Designing a minibinder for a carbohydrate binding module

The target is a carbohydrate binding module 65 domain-containing protein from Ruminococcus.

Target sequence: MQGATEPVDPVDPVDPDKPEQDPYVSIFWGAKSCGSWGQAVSVMTSKNYGSFDVSYLSSNGYFYVEYSGAENELELILQSWSGGANWARVQPSETGRANDHYYAKFTYADCVKELGAGFDKLDQLHAAAKNGDITVYSICYCTPAR

Starting binder: MRYSRDPLRVLREKERLVRRLARETGLLTDREVDAVLQNLREAAEALERGDEEGAALARMYFDPAYHRLKERGFTEEELEEIFRGFIQ

The two are predicted to dock like this:
Amino acid sequence: MQGATEPVDPVDPVDPDKPEQDPYVSIFWGAKSCGSWGQAVSVMTSKNYGSFDVSYLSSNGYFYVEYSGAENELELILQSWSGGANWARVQPSETGRANDHYYAKFTYADCVKELGAGFDKLDQLHAAAKNGDITVYSICYCTPAR
Amino acid sequence: MRYSRDPLRVLREKERLVRRLARETGLLTDREVDAVLQNLREAAEALERGDEEGAALARMYFDPAYHRLKERGFTEEELEEIFRGFIQ
Repeated sequence: MQGATEPVDPVDPVDPDKPEQDPYVSIFWGAKSCGSWGQAVSVMTSKNYGSFDVSYLSSNGYFYVEYSGAENELELILQSWSGGANWARVQPSETGRANDHYYAKFTYADCVKELGAGFDKLDQLHAAAKNGDITVYSICYCTPAR
Repeated sequence: MRYSRDPLRVLREKERLVRRLARETGLLTDREVDAVLQNLREAAEALERGDEEGAALARMYFDPAYHRLKERGFTEEELEEIFRGFIQ
């Protein structure tokens, strides 16, 4: 059960692939894999017995996922049981390389657009594979500096 | 509102059903069948808890299985058959 939020975390030291890292809250850290039609990481929000507290997600932020496999393989799937879409597939706004892995960004705006509601309606988040194998190493929600 | 009293028994019945439907329809690869069945197994194991947290966890696994089968073209009648019995 990962989901601890630390209100005043320092920004990590310079990452060679992310020289100016945005402040972030970690949602998942580790290594979990899946194949086609799988969910490498699945989290419930705190309103549904989960560890993911959505109240800290700012509207100018984005999910940042670090993974391996194929660069175009990862998507986020968002589900609402209470007013948003119950199968919102979100594609990355950006992908690239970080730390010998790929990264993918999923903006707040794209997530809300697909979900059809704010994150207060979010019940589940999945980092999922479209057609092949992936391994997910981290999921963060990042907020650009003001 | 009410959960199956024996979700692992339901699971065994539904595993056979899913494999039969996949064979008859040709809609799923073997890997996709395995992924659906893994989600159903996780859901059934969560339901073994017998409480509201187990039900919420089960739904986290039922939903992906349901939606992926629906996207692939399974009918509402086939979906109802697959999922009926896990939650009453």

All structures and outcomes here are computational predictions, untested by experiment.

What happens when the starting binder, our initial template, takes P64R and R68Q on its third helix? Prediction: The effect is positive. Pro64 rested against the target's Gln39 and Trp87, whereas Arg64 hydrogen-bonds to Gln39 and Ser42 and reaches His126. Gln68 gives up the target's Trp87 but stays on Trp37, adding a backbone hydrogen bond. The new bonds may outweigh those lost elsewhere, though neither mutation can be credited alone. This candidate becomes the template.

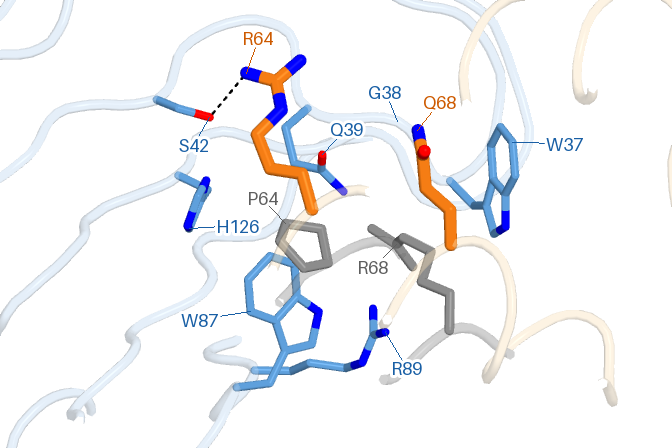
P64R and R68Q near the target's Trp37, Gln39, Ser42 and His126, with old side chains gray, new ones orange and target residues blue. Only one of the repeated predictions is pictured each time, with dashes for its possible hydrogen bonds; the description keeps to bonds found in a majority of the models.

Does L28G, in a binder loop, make a difference? Prediction: The effect is neutral. Leucine and glycine alike only graze the target's Trp37, so there seems little to lose. The template stands.

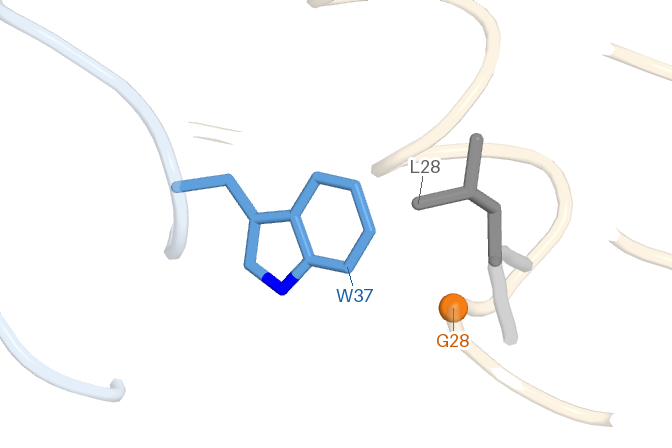
L28G beside the target's Trp37.

What about R72Y on the third helix? Prediction: Affinity falls sharply in the model. Arg72 hydrogen-bonds to the target's Ser36 and lies against Trp37, while the tyrosine candidate cannot be placed reliably. A rigid ring may be unable to do both jobs.

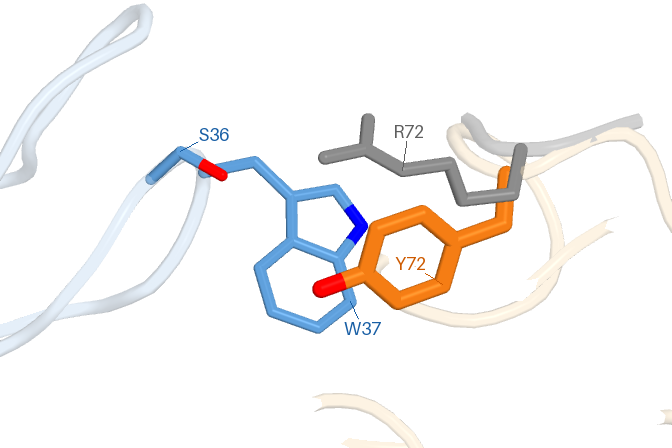
R72Y laid onto the template's pose, near the target's Ser36 and Trp37.

How does R64Q fare? Prediction: It underperforms in silico. Gln64 keeps the bond to the target's Ser42 and touches Trp87 and His126, but loses Gln39. The shorter, neutral side chain apparently spans this polar patch less well.

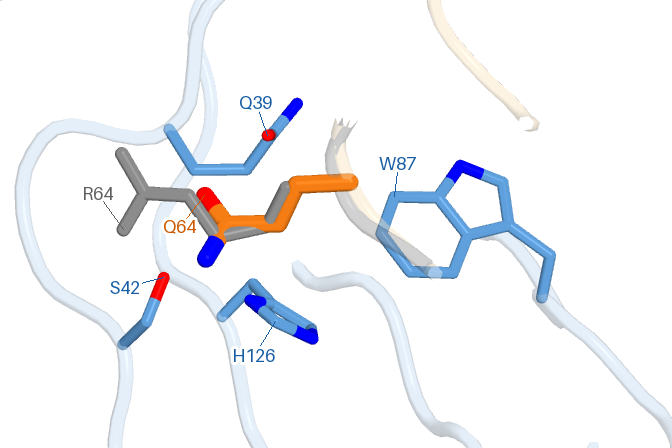
R64Q among the target's Gln39, Ser42, Trp87 and His126.

Suppose E52R reverses a charge on the third helix? Prediction: Computed affinity is essentially unchanged. Either residue leans on the target's Tyr49, suggesting that charge matters little here. Binder Arg64 loses a bond to Gln39 at no evident cost, and the template stays.

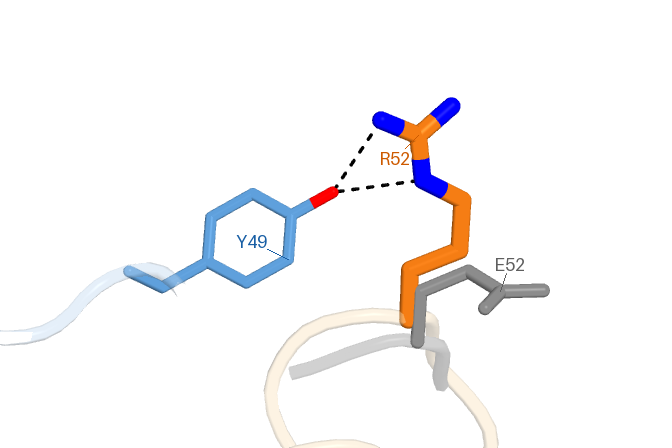
E52R beside the target's Tyr49.

What comes of pairing E32R, on the second helix, with R59H, on the third? Prediction: The effect is strongly negative. In the template, Glu32 bonds to the target's Ser36 and touches Trp37, while Arg59 rests on Trp81. The candidate has no dependable binding mode, and either mutation could be responsible.

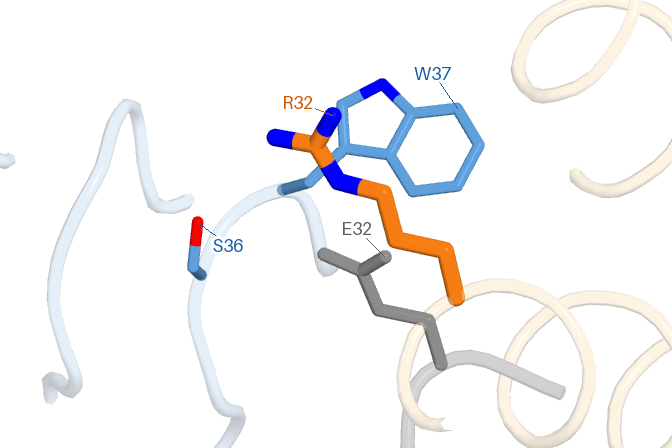
E32R near the target's Ser36 and Trp37.

And R64E? Prediction: Modelled affinity decreases steeply. No trustworthy complex emerges. Arginine donates hydrogen bonds to the target's Gln39 and Ser42, and a shorter carboxylate that only accepts them probably cannot substitute.

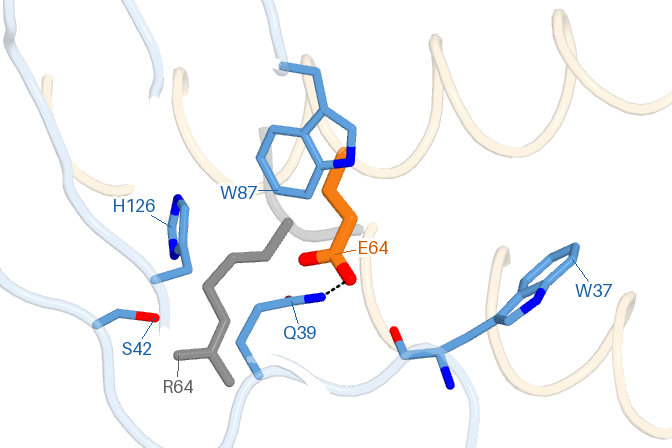
R64E near the target's Gln39, Ser42 and His126.

How does R64N compare with the template? Prediction: It is far inferior by the score. Asn64 bonds to the target's His126 and touches Trp87, but loses both Gln39 and Ser42. New contacts elsewhere do not compensate. As asparagine costs more than the longer glutamine, reach seems to matter.

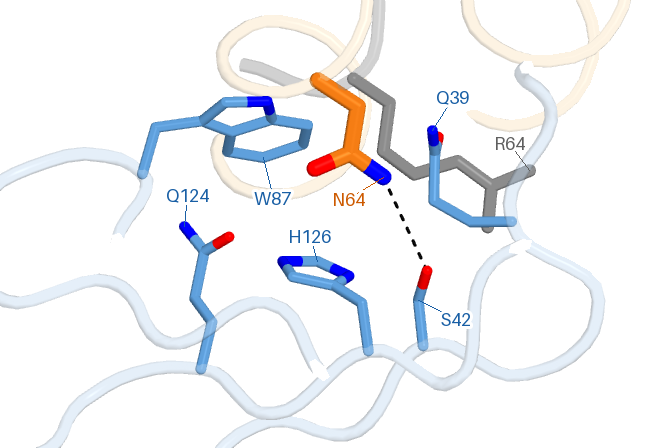
R64N among the target's Gln39, Ser42, Trp87 and His126.

What does D63E, one methylene longer, do on the third helix? Prediction: Expected affinity falls a long way. Asp63 hydrogen-bonds to the target's Gln79, Trp81 and Gln124, but with glutamate the binder's placement becomes uncertain. The charge is the same, so this network likely demands exact geometry.

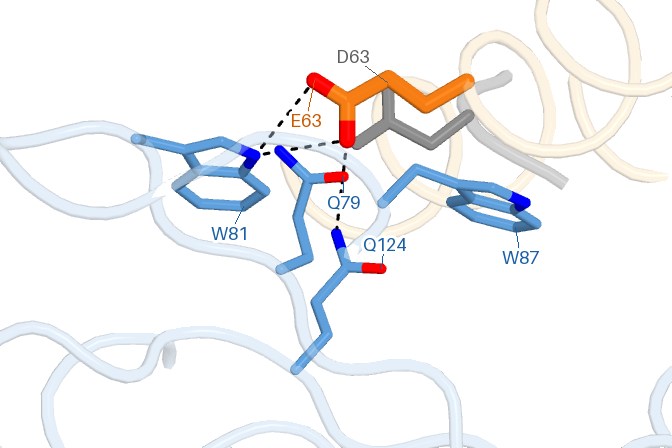
D63E near the target's Gln79, Trp81 and Gln124.

What if E52Y and E71R enter the third helix together? Prediction: The candidate is about level with the template. Tyr52 touches the target's Tyr49, as glutamate did. Arg71 stays on Trp37 but trades a salt bridge with Arg89 for one with the target's Glu75, leaving it near Arg89's like charge. Gains and losses may cancel, and neither mutation is kept.

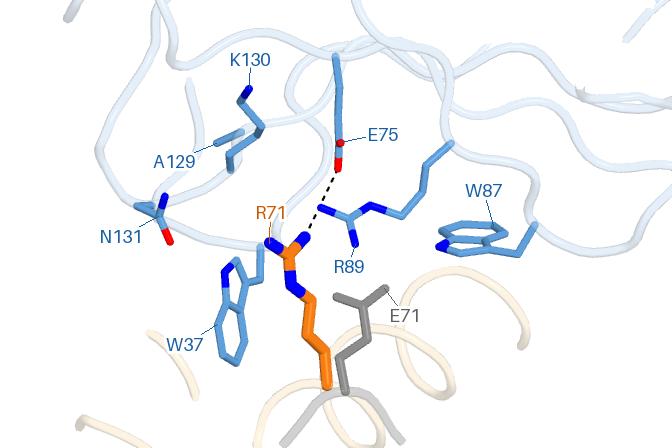
E71R among the target's Trp37, Glu75 and Arg89.

Where does H67L, on the same helix, lead? Prediction: Computed affinity decreases. His67 lies against the target's Trp87, whereas leucine finds no lasting partner. The binder shifts, losing contacts with Tyr49 and Trp81 while gaining others. A flat ring may seat it better against tryptophan.

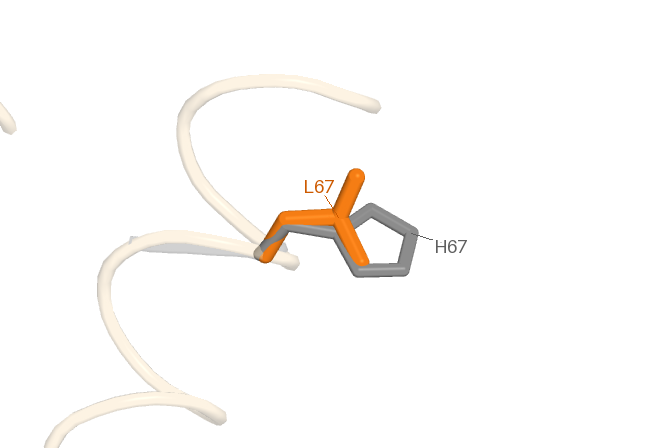
H67L, with the old binder laid onto the new pose and no target residue close enough to draw.

How about E71Y? Prediction: It outperforms the template in silico. Glu71 touched the target's Trp37 and paired with Arg89; Tyr71 forgoes the salt bridge and contacts both Trp37 and Trp87. Such exposed tryptophans often stack against sugars and plausibly welcome an aromatic ring. Binder Asp63 also gains contact with Trp87, and Gln68 bonds to the target's Ser36 backbone, although binder Glu32 and Val36 leave Trp37. Tyr71 joins the template.

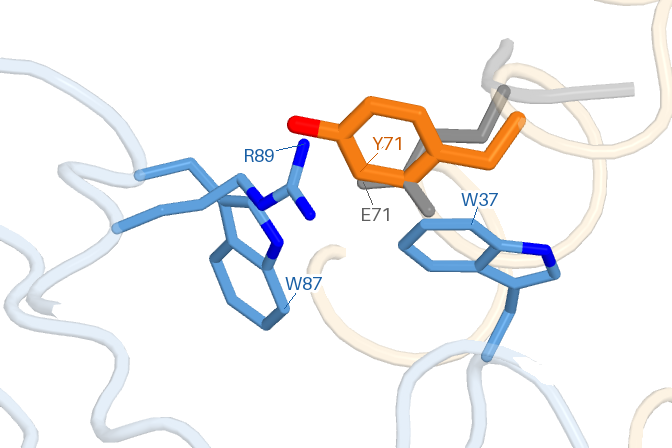
E71Y among the target's Trp37, Trp87 and Arg89.

What follows from R31A, on the second helix, together with D63V? Prediction: The effect is heavily negative. Alanine cannot form Arg31's salt bridge with the target's Asp133, valine cannot make Asp63's hydrogen bonds, and no convincing complex remains. Position 63's earlier sensitivity makes valine a suspect, but the two effects cannot be separated.

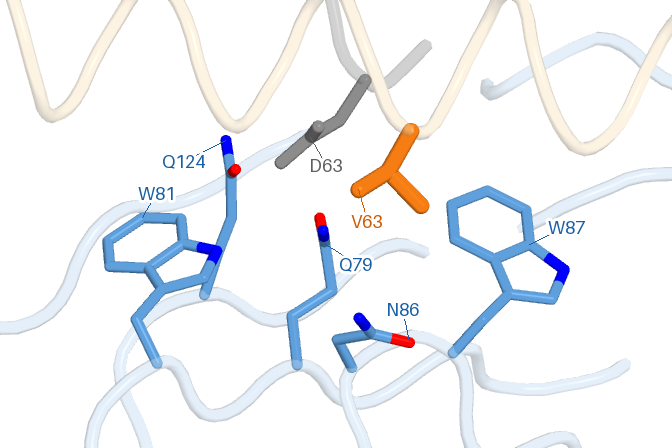
D63V near the target's Gln79, Trp81, Trp87 and Gln124.

What of D63N combined with Q68R? Prediction: The pair underperforms badly in silico. The model cannot settle on a binding arrangement. Asparagine keeps aspartate's size but loses its charge and turns an acceptor into a donor, perhaps upsetting bonds to the target's Gln79, Trp81 and Gln124. Restoring Arg68 may also disturb the bond to the target's Ser36 backbone, so the cause is unresolved.

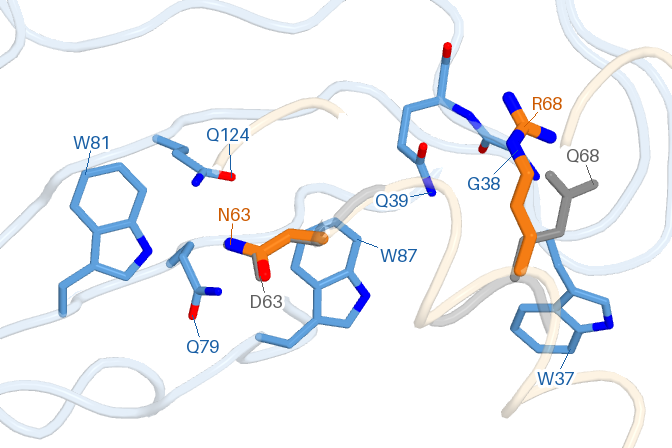
D63N and Q68R laid onto the template's pose, near the target's Trp37, Gln79, Trp81 and Gln124.

What is the effect of R59I on the third helix? Prediction: Modelled affinity rises. Both residues rest on the target's Trp81, and binder Arg64 even loses a bond to Gln39, so the contacts do not explain the gain. A compact hydrophobic group may simply suit the indole better. Ile59 is carried forward.

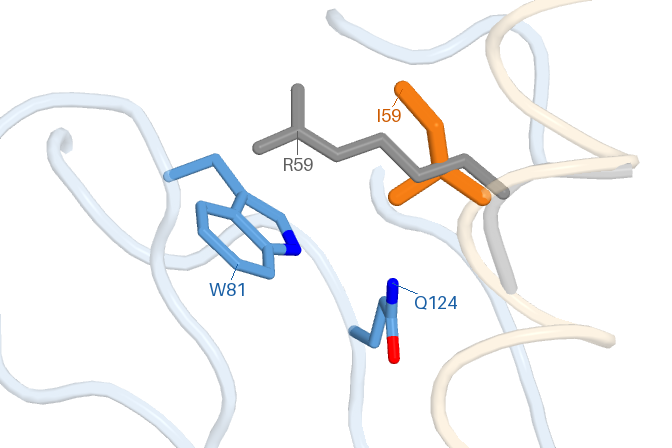
R59I near the target's Trp81 and Gln124.

What happens if R64P restores the starting residue? Prediction: Expected affinity decreases dramatically. Arg64 bonds to the target's Ser42 and the backbone of Gln39, and touches His126; with proline, no reliable placement is found. Proline cannot donate hydrogen bonds and can strain a helix. The starting binder accommodated it, so the template appears to have come to depend on arginine.

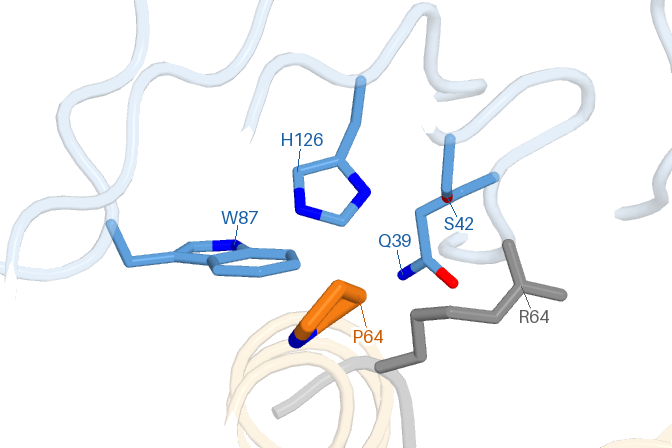
R64P laid onto the template's pose, near the target's Gln39, Ser42 and His126.

The best design carries R59I, P64R, R68Q and E71Y. It is far superior to the start by the score, and its interface is predicted with confidence.

Final binder: MRYSRDPLRVLREKERLVRRLARETGLLTDREVDAVLQNLREAAEALERGDEEGAALAIMYFDRAYHQLKYRGFTEEELEEIFRGFIQ

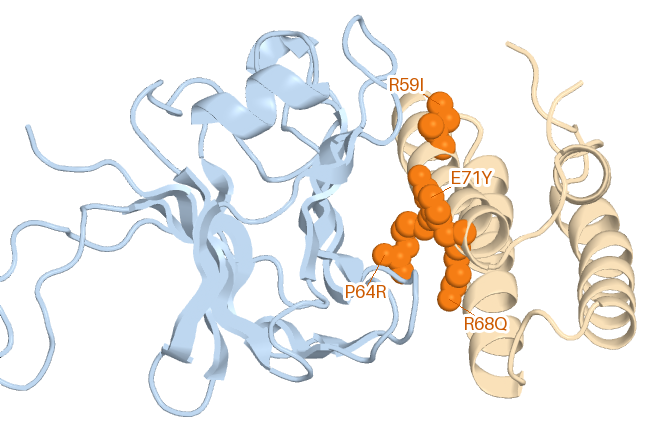
The final complex, with the target pale blue, the binder pale orange and side chains that differ from the start as orange spheres.

What, then, does this target want? The predictions favor a helix with a precise polar center. Binder Asp63 supplies a short carboxylate for the target's Gln79, Trp81 and Gln124, and Arg64 a long donor for Gln39 and Ser42. Around them, the predictions favor covering the target's tryptophans: hydrophobic Ile59 on Trp81, the ring of His67 on Trp87, and aromatic Tyr71 against Trp37 and Trp87. Binder Gln68 and Arg72 also cover Trp37, with Gln68 bonding to the Ser36 backbone.

Binder Met60, against the target's Ser42, Met44 and Gln124, and Arg31, paired with Asp133, persist in the interface, though neither was changed alone. Binder positions 28 and 52 appear tolerant. The predictions argue against lengthening Asp63, shortening Arg64 or reversing its charge, and placing leucine at 67 or tyrosine at 72.